Side chains at the interface of a minibinder and a four helix bundle

The target is a four helix bundle protein from Flavobacteriales, or possibly one domain of it: MMDNLDYNKVFAIKTKQIAISIIKEFSKLPYNEAFSVIRKQVYRSSTSMAANYRARCRARSKAERFSKLSIVIEETDETLFWLEMLEKLNYVQNDILLDLKIKTEEVLKTTSSYRKMLKD

The starting design is a minibinder of 67 residues: MSPRIALNVALLAALDALREAYADPGDRRGDLRLAERRYRRFRRRLTPEQRREFEEYVRIVRRAAEQ

The predicted pose of the binder on its target:
Amino acid sequence: MMDNLDYNKVFAIKTKQIAISIIKEFSKLPYNEAFSVIRKQVYRSSTSMAANYRARCRARSKAERFSKLSIVIEETDETLFWLEMLEKLNYVQNDILLDLKIKTEEVLKTTSSYRKMLKD
Amino acid sequence: MSPRIALNVALLAALDALREAYADPGDRRGDLRLAERRYRRFRRRLTPEQRREFEEYVRIVRRAAEQ
């Protein structure tokens, strides 16, 4: 059994938890046509964020790791955009959105800062 | 950059450097030195506790990577 070295997977766990929380919390809410459109978009972007971060953890080359990191940044930024839109439209309770926004923003800032450092 | 983000970036940099050292054995020491340089760039933004956490994490990752 491998030693518990999932420290290098911390953000794989965090991104997955964000996606699960979005789906779990938003699926409980009553139907609204506009909300349904935005909800589907954030489901896609957040699950893609998590899946691509996992792919980055499994990548075997520098080029592949950089490519997956860039996709994670794009999907995380899009996820944050949809969360901000839902906040402005008041479709989701603010305490639920605040927690998700803080976590999503941490992922975005970390991955963006790391990519910038790699290009320096 | 906040201390939490700086720690996260330093951890990602150290982990990637260790993975590259084991994928290309001809330059393992160079990759480790690069990880140390990246850490030094961020360490002034870390609390003493965060520095200890980072160094402990690097030790754990290095030990596992030497498997």
């Amino acid at each position: 059994m491998m030693d518990n070295l999932d420290y290098n997977k911390v953000f794989a766990i965090k991104t997955k938890q964000i996606a699960i929380s979005i789906i779990k919390e938003f699926s409980k809410l009553p139907y609204n046509e506009a909300f349904s459109v935005i909800r589907k978009q954030v489901y896609r972007s957040s699950t893609s964020m998590a899946a691509n971060y996992r792919a980055r953890c499994r990548a075997r080359s520098k080029a592949e790791r950089f490519s997956k990191l860039s996709i994670v940044i794009e999907e995380t930024d899009e996820t944050l955009f949809w969360l901000e839109m839902l906040e402005k439209l008041n479709y989701v309770q603010n305490d639920i959105l605040l927690d998700l926004k803080i976590k999503t923003e941490e992922v975005l800032k970390t991955t963006s800062s790391y990519r910038k450092m790699l290009k320096d | 950059m906040s201390p939490r983000i700086a720690l996260n970036v330093a951890l990602l940099a150290a982990l990637d450097a260790l993975r590259e050292a084991y994928a290309d054995p001809g330059d393992r020491r160079g990759d480790l030195r690069l990880a140390e340089r990246r850490y030094r760039r961020f360490r002034r933004r870390l609390t003493p506790e965060q520095r200890r956490e980072f160094e402990e994490y690097v030790r754990i990752v290095r030990r596992a990577a030497e498997q």

The site is mostly helical. The target offers aromatic and nonpolar side chains, including Tyr7, Phe11, Tyr114 and Met117, along with Glu106, Lys109 and a basic group formed by Arg56, Arg60, Lys62 and Arg65. The binder initially meets this surface mainly through the first of its three helices.

All structures and changes in binding described here are predicted, and none is measured. Each variant edits the working design, meaning the best binder so far, and is compared with it.

The first variant is Leu12Phe/Tyr57Leu. Leu12, in helix 1, rests against target Tyr114, while Tyr57, in helix 3, touches target Tyr7 and hydrogen bonds to the backbone of target Asn8. Under these edits, predicted affinity goes down. No reliable bound arrangement emerges, so contacts cannot show which edit is responsible.

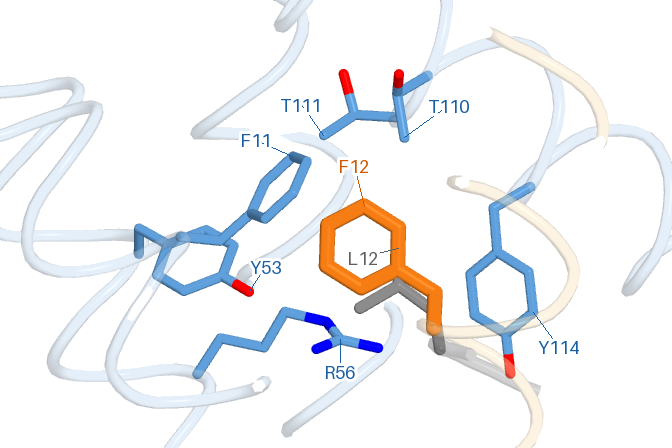
Leu12Phe near target Phe11 and Tyr114, with the old side chain gray, the new one orange and target residues blue. Throughout, dashed lines are the polar contacts of just the one model drawn; only those that persist from model to model count as bonds in the text.

In Arg19Ser/Arg38Leu, the original loop residue Arg19 hydrogen bonds to the target backbone at Cys57 and Ala59, close to target Arg56 and Arg65. Arg38, in helix 2, lies against target Met117. In simulations, this variant is predicted to bind more favorably, and it becomes the working design. The binder shifts, Ser19 makes no lasting contact, Leu38 stays on Met117, and binder Asp31 pairs with target Arg65. Reduced repulsion between arginines and a nonpolar partner for methionine may both contribute.

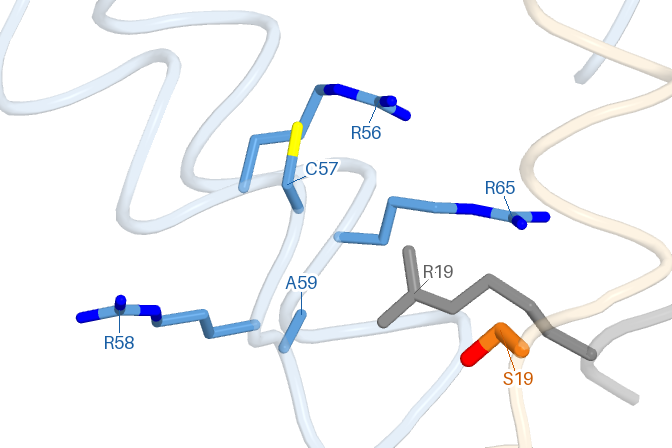
Arg19Ser beside target Arg56, Cys57, Ala59 and Arg65.

Ile5Leu/Leu18Ile exchanges isomers in helix 1, where Ile5 touches target Glu106 and Lys109, and Leu18 touches target Met2. Set against the working design, the variant is predicted to bind more weakly. Leu5 meets target Lys109 and Thr110, while Ile18 has no stable partner. With size unchanged, branching probably matters at one or both positions.

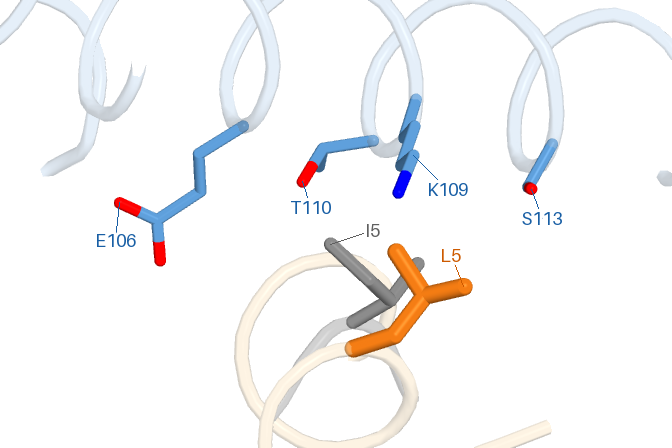
Ile5Leu near target Glu106, Lys109 and Thr110.

Met1Phe/Tyr57Lys replaces the binder's first residue, which touches target Met117, and the tyrosine now lying against target Met2 and Val10. Swapping these in is expected to leave a far weaker binder. The modelled complex is too uncertain to supply contacts or an explanation.

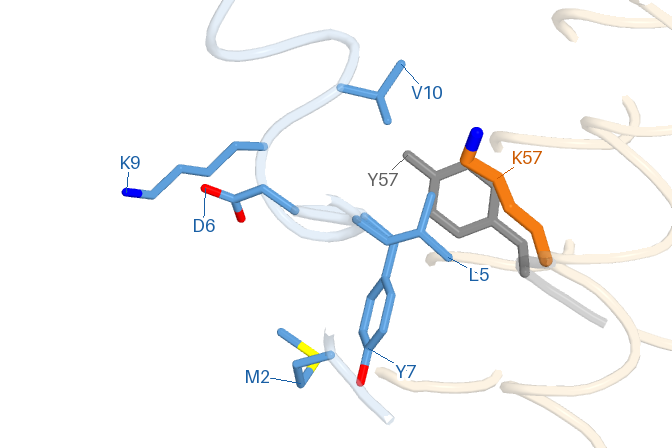
Tyr57Lys with target Met2, Tyr7 and Val10.

Tyr22Arg changes a loop residue that only grazes target Lys62 and Arg65. The variant is computed to bind about as tightly as the working design, which is retained. Arg22 holds no steady contact, perhaps leaving its charge too far from the target to matter.

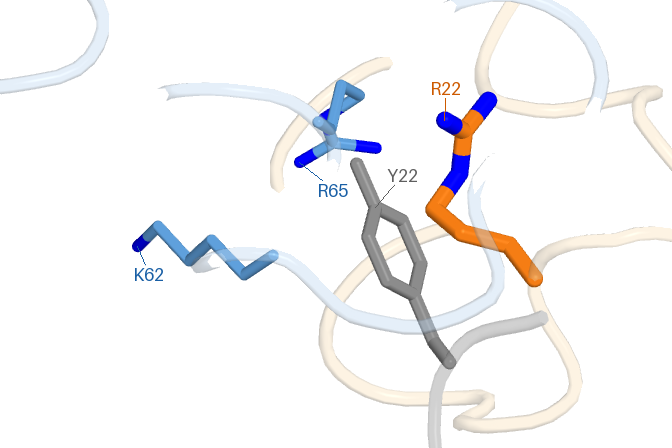
Tyr22Arg near target Lys62 and Arg65.

Ala13Phe/Leu15Ala redistributes bulk along helix 1. Ala13 touches target Tyr114, and Leu15 brushes target Met2 and Val10. We would expect much stronger binding from this variant, and both edits are carried forward. Phe13 spans target Tyr114, Met117 and Leu118. The binder also repositions, bringing its Asn8, Leu11, Leu12 and Ala15 onto target Tyr7. The gain could come from the added ring, from a closer approach allowed by alanine, or from both.

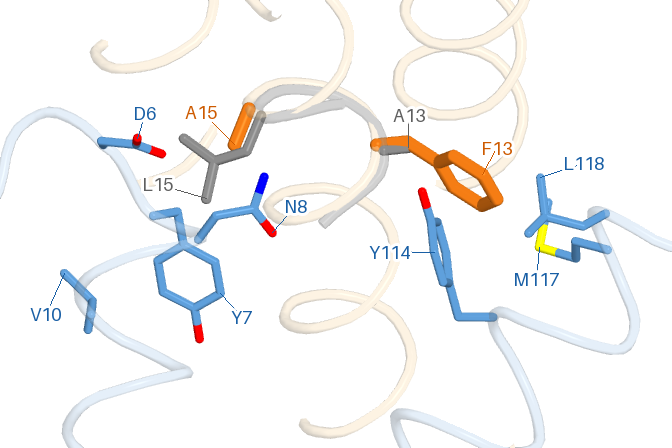
Ala13Phe and Leu15Ala with target Tyr7, Tyr114, Met117 and Leu118.

Ile5Lys/Leu11Trp alters the helix 1 residues that meet target Glu106 and Lys109, and target Tyr7, respectively. Under this pair, predicted affinity falls sharply. There is no dependable structure to inspect, so repulsion from Lys109 and crowding at Tyr7 remain conjectures.

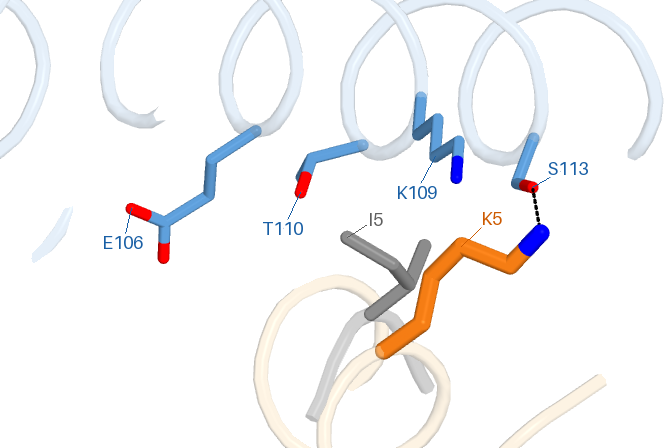
Ile5Lys beside target Glu106 and Lys109.

Next is Leu12Val/Leu38Phe. Leu12 now sits among target Tyr7, Asn8, Phe11 and Tyr114, and Leu38 lies on target Met117. In simulations, the variant is predicted to bind far less favorably. Phe38 keeps its partner, but Val12 reaches only Tyr114. Valine may be too short for this space, although a cost from Phe38 cannot be excluded.

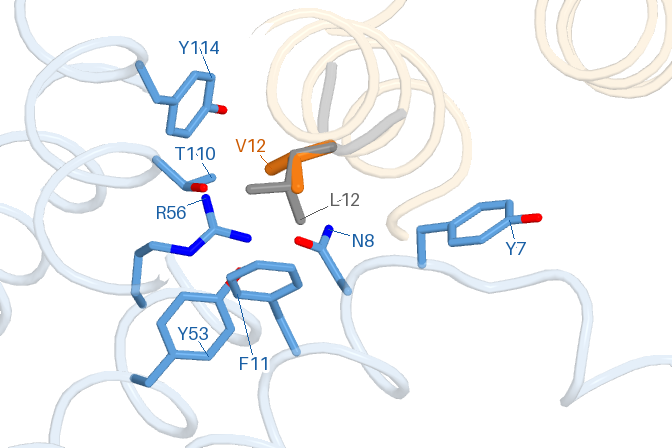
Leu12Val among target Tyr7, Asn8, Phe11 and Tyr114.

Leu12Gln/Phe13Lys puts polar groups in place of that same leucine and the ring covering target Tyr114, Met117 and Leu118. Relative to the working design, modelled binding is much weaker. Gln12 touches target Phe11 and Tyr114 and hydrogen bonds to target Tyr53, while Lys13 retains only Met117. The new bond probably cannot repay the lost nonpolar packing and the cost of taking polar groups out of water.

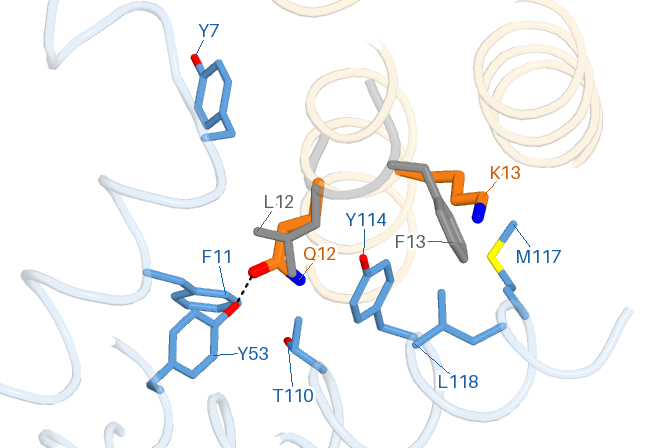
Leu12Gln and Phe13Lys with target Phe11, Tyr53, Tyr114 and Met117.

Ala23Tyr enlarges a loop residue whose backbone hydrogen bonds to that of target Arg60. Swapping in tyrosine is predicted to weaken binding. The bond disappears, Tyr23 finds no stable partner, and binder Leu12 loses target Asn8 and Phe11. The ring may disturb how the loop sits, at a cost that a new salt bridge from binder Asp27 to target Lys62 does not cover.

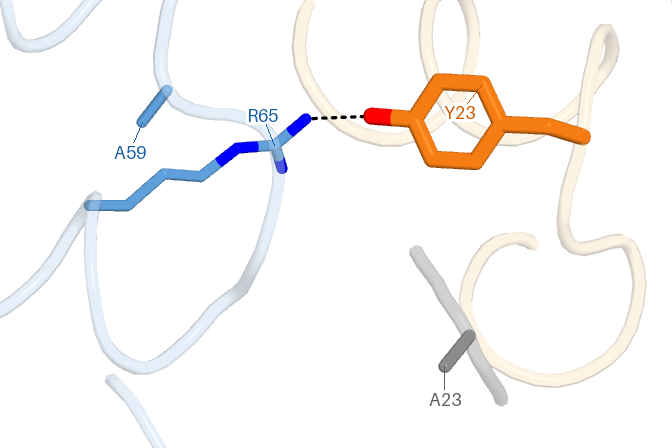
Ala23Tyr near target Ala59 and Arg65, with the old binder superimposed on the new pose.

Gly30Asp adds a charge at a helix 2 position with no lasting target contact. This variant is computed to bind more tightly and becomes the working design. Asp30 lies against target Lys62 and forms a salt bridge with it. Complementary charge is a likely reason, and replacing a flexible glycine may also steady the helix.

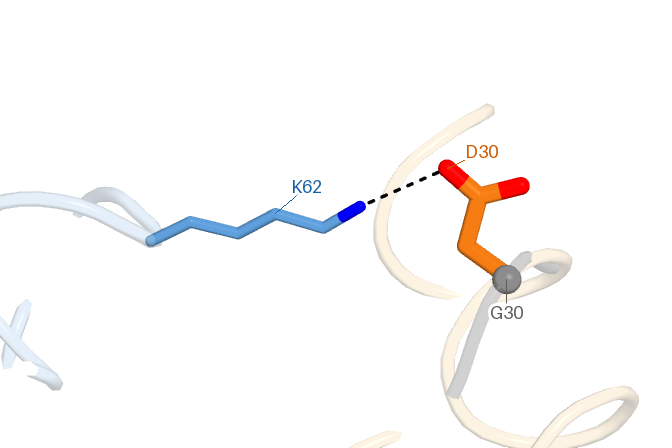
Gly30Asp beside target Lys62.

Asp31Leu replaces the neighboring helix 2 residue, which forms a salt bridge with target Arg65. Here we would expect stronger binding, and the edit is kept. Leu31 only skims target Leu118, but binder Glu20 gains a salt bridge to target Arg60 and binder Asn8 settles against target Phe11. The benefit may therefore be indirect, since the leucine's own contact explains little.

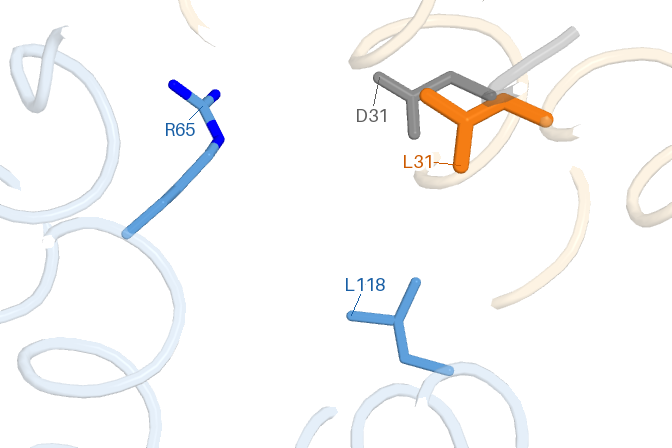
Asp31Leu with target Arg65 and Leu118.

Leu12Ile/Glu20Tyr changes the leucine touching target Tyr7, Phe11 and Tyr114, and the loop glutamate paired with target Arg60. Under these edits, predicted affinity drops. Ile12 loses Tyr7, and Tyr20 offers no steady contact in place of the salt bridge. Either loss could account for the result.

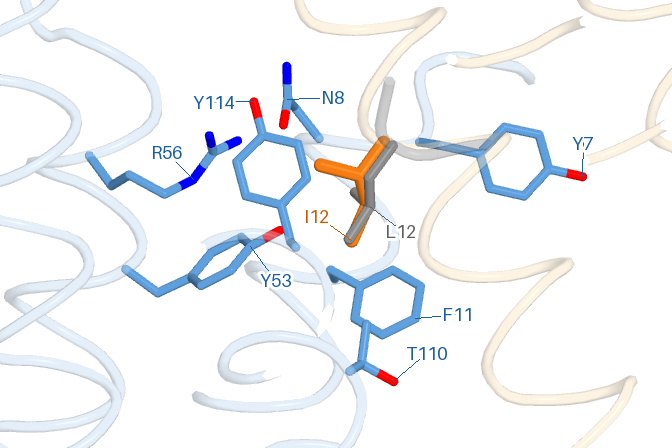
Leu12Ile among target Tyr7, Phe11 and Tyr114.

In Leu11Phe/Ala21Glu, the original leucine rests on target Tyr7 and the loop alanine on target Ser61. The variant is computed to bind less favorably than the working design. Phe11 stays on Tyr7 and Glu21 meets target Arg58, Ala59 and Arg60 without a salt bridge, while binder Asn8, Glu20 and Glu53 lose packing contacts. The larger side chains may displace other residues from the surface.

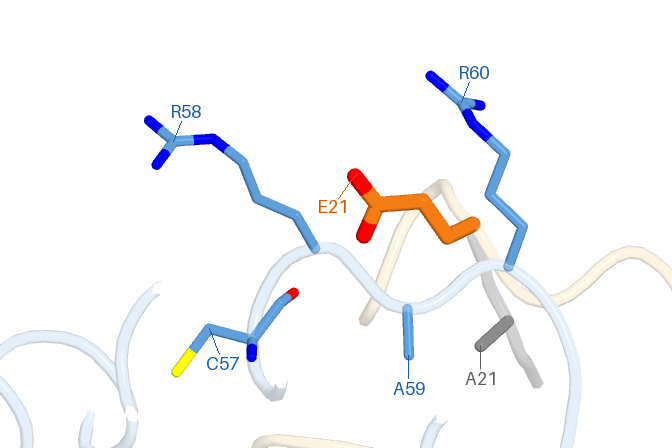
Ala21Glu near target Arg58, Ala59 and Arg60, with the old binder superimposed on the new pose.

Ile5Val/Phe13Val shrinks two helix 1 residues. Ile5 touches target Glu106 and Lys109, and Phe13 covers target Tyr114, Met117 and Leu118. Against the working design, the variant is predicted to bind tighter, so both edits are adopted. Val5 keeps only Lys109 and Val13 only Tyr114, yet binder Leu11, Leu12 and Ala15 gain target Val10, Thr110 and Asn8, respectively. Less bulk seems to let the helix seat itself better.

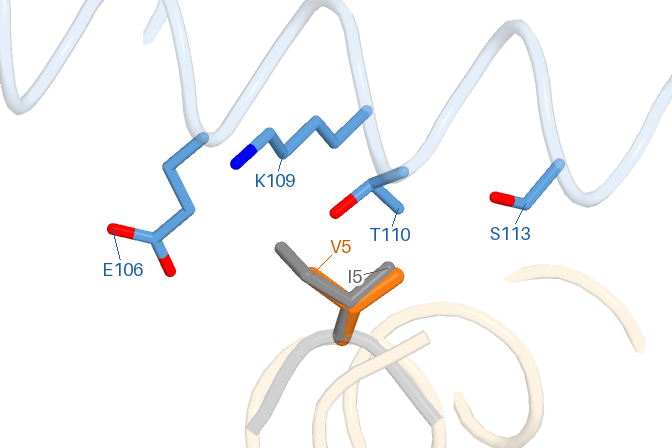
Ile5Val near target Glu106, Lys109 and Thr110.

Val13Phe/Asp27Ser restores the ring where valine touches target Tyr114, and replaces a helix 2 aspartate now paired with target Lys62. Swapping these in is expected to give a weaker binder. Phe13 regains target Met117 and Leu118, but the contacts just acquired by binder Leu11, Leu12 and Ala15 vanish. Ser27 only hydrogen bonds to Lys62, so both altered seating and lost charge may contribute.

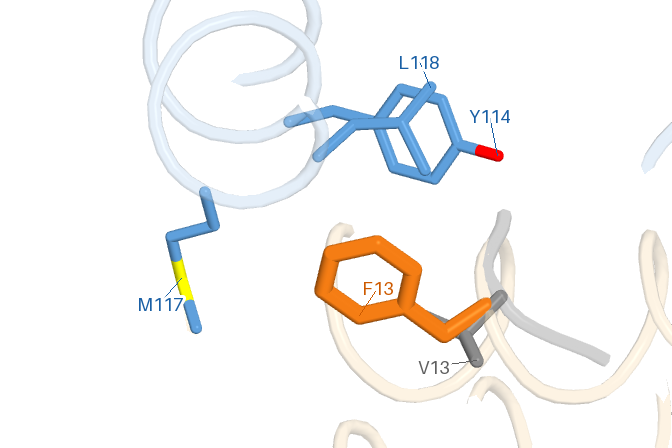
Val13Phe with target Tyr114, Met117 and Leu118.

Leu12Trp enlarges the side chain lying among target Phe11, Thr110 and Tyr114. The variant is computed to bind less tightly. Trp12 keeps those partners and also reaches target Tyr53, Arg56, Leu69 and Thr111, while binder Asp16 loses its packing against target Arg65. The extra contacts may reflect crowding more than a good fit.

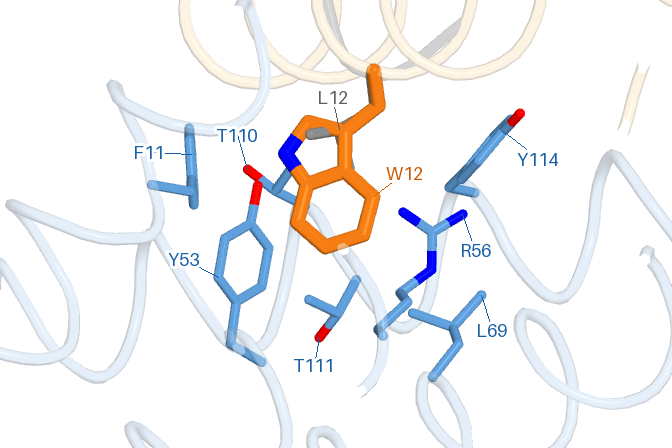
Leu12Trp among target Phe11, Tyr53, Arg56, Leu69 and Tyr114.

Val13Leu/Asp16Asn changes two helix 1 residues that touch target Tyr114. Asp16 also hydrogen bonds to it and forms salt bridges with target Arg56 and Arg65. For this variant, we would expect much weaker binding. Leu13 adds target Met117, and Asn16 hydrogen bonds to target Asn8, Arg65 and Tyr114, but the salt bridges are gone. Lost charge is a plausible cause, though binder Leu11 and Leu12 also lose contacts, as they do in the Val13Phe/Asp27Ser variant.

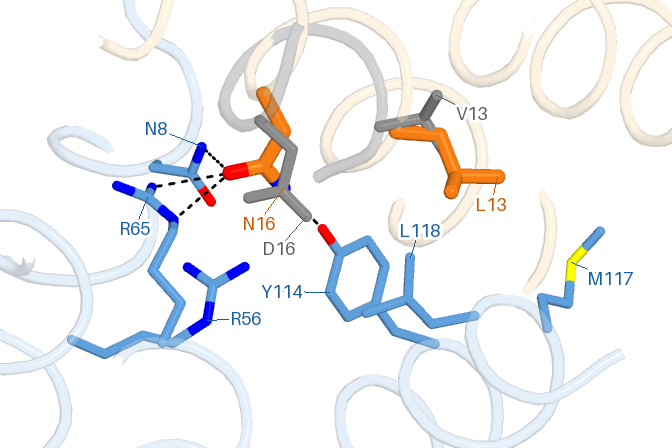
Val13Leu and Asp16Asn with target Arg56, Arg65, Tyr114 and Met117.

The best design overall carries Ile5Val/Ala13Val/Leu15Ala/Arg19Ser/Gly30Asp/Asp31Leu/Arg38Leu. Its interface is modelled with confidence, and its predicted binding is far stronger than that of the starting design.

Its sequence is: MSPRVALNVALLVAADALSEAYADPGDRRDLLRLAERLYRRFRRRLTPEQRREFEEYVRIVRRAAEQ

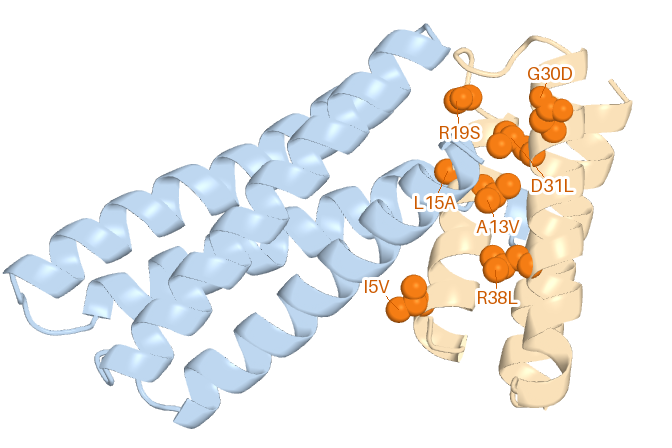
The final complex, with the target pale blue, the binder pale orange and side chains that differ from the start as orange spheres.

Against this target, the predictions favor a first helix with modestly sized nonpolar side chains. Binder Leu12 fits among target Phe11, Thr110 and Tyr114, binder Leu11 and Ala15 cover target Tyr7, and valines at binder positions 5 and 13 do well together. Binder Asn8 adds hydrogen bonds to target Glu106 and Thr110, though it is never varied. From the other helices, Leu38 meets target Met117 and Tyr57 meets target Tyr7.

Facing the target's basic residues, the predictions favor acids at binder positions 16, 20, 27 and 30, although Asp30 has no steady contact in the final model and position 31 does better with leucine. They argue against arginine at binder position 19, bulky replacements at 11, 21 and 23, and every tested substitute for Leu12. Many of these preferences rest on paired edits, but together they suggest that fit and well-placed negative charge count for more than added bulk.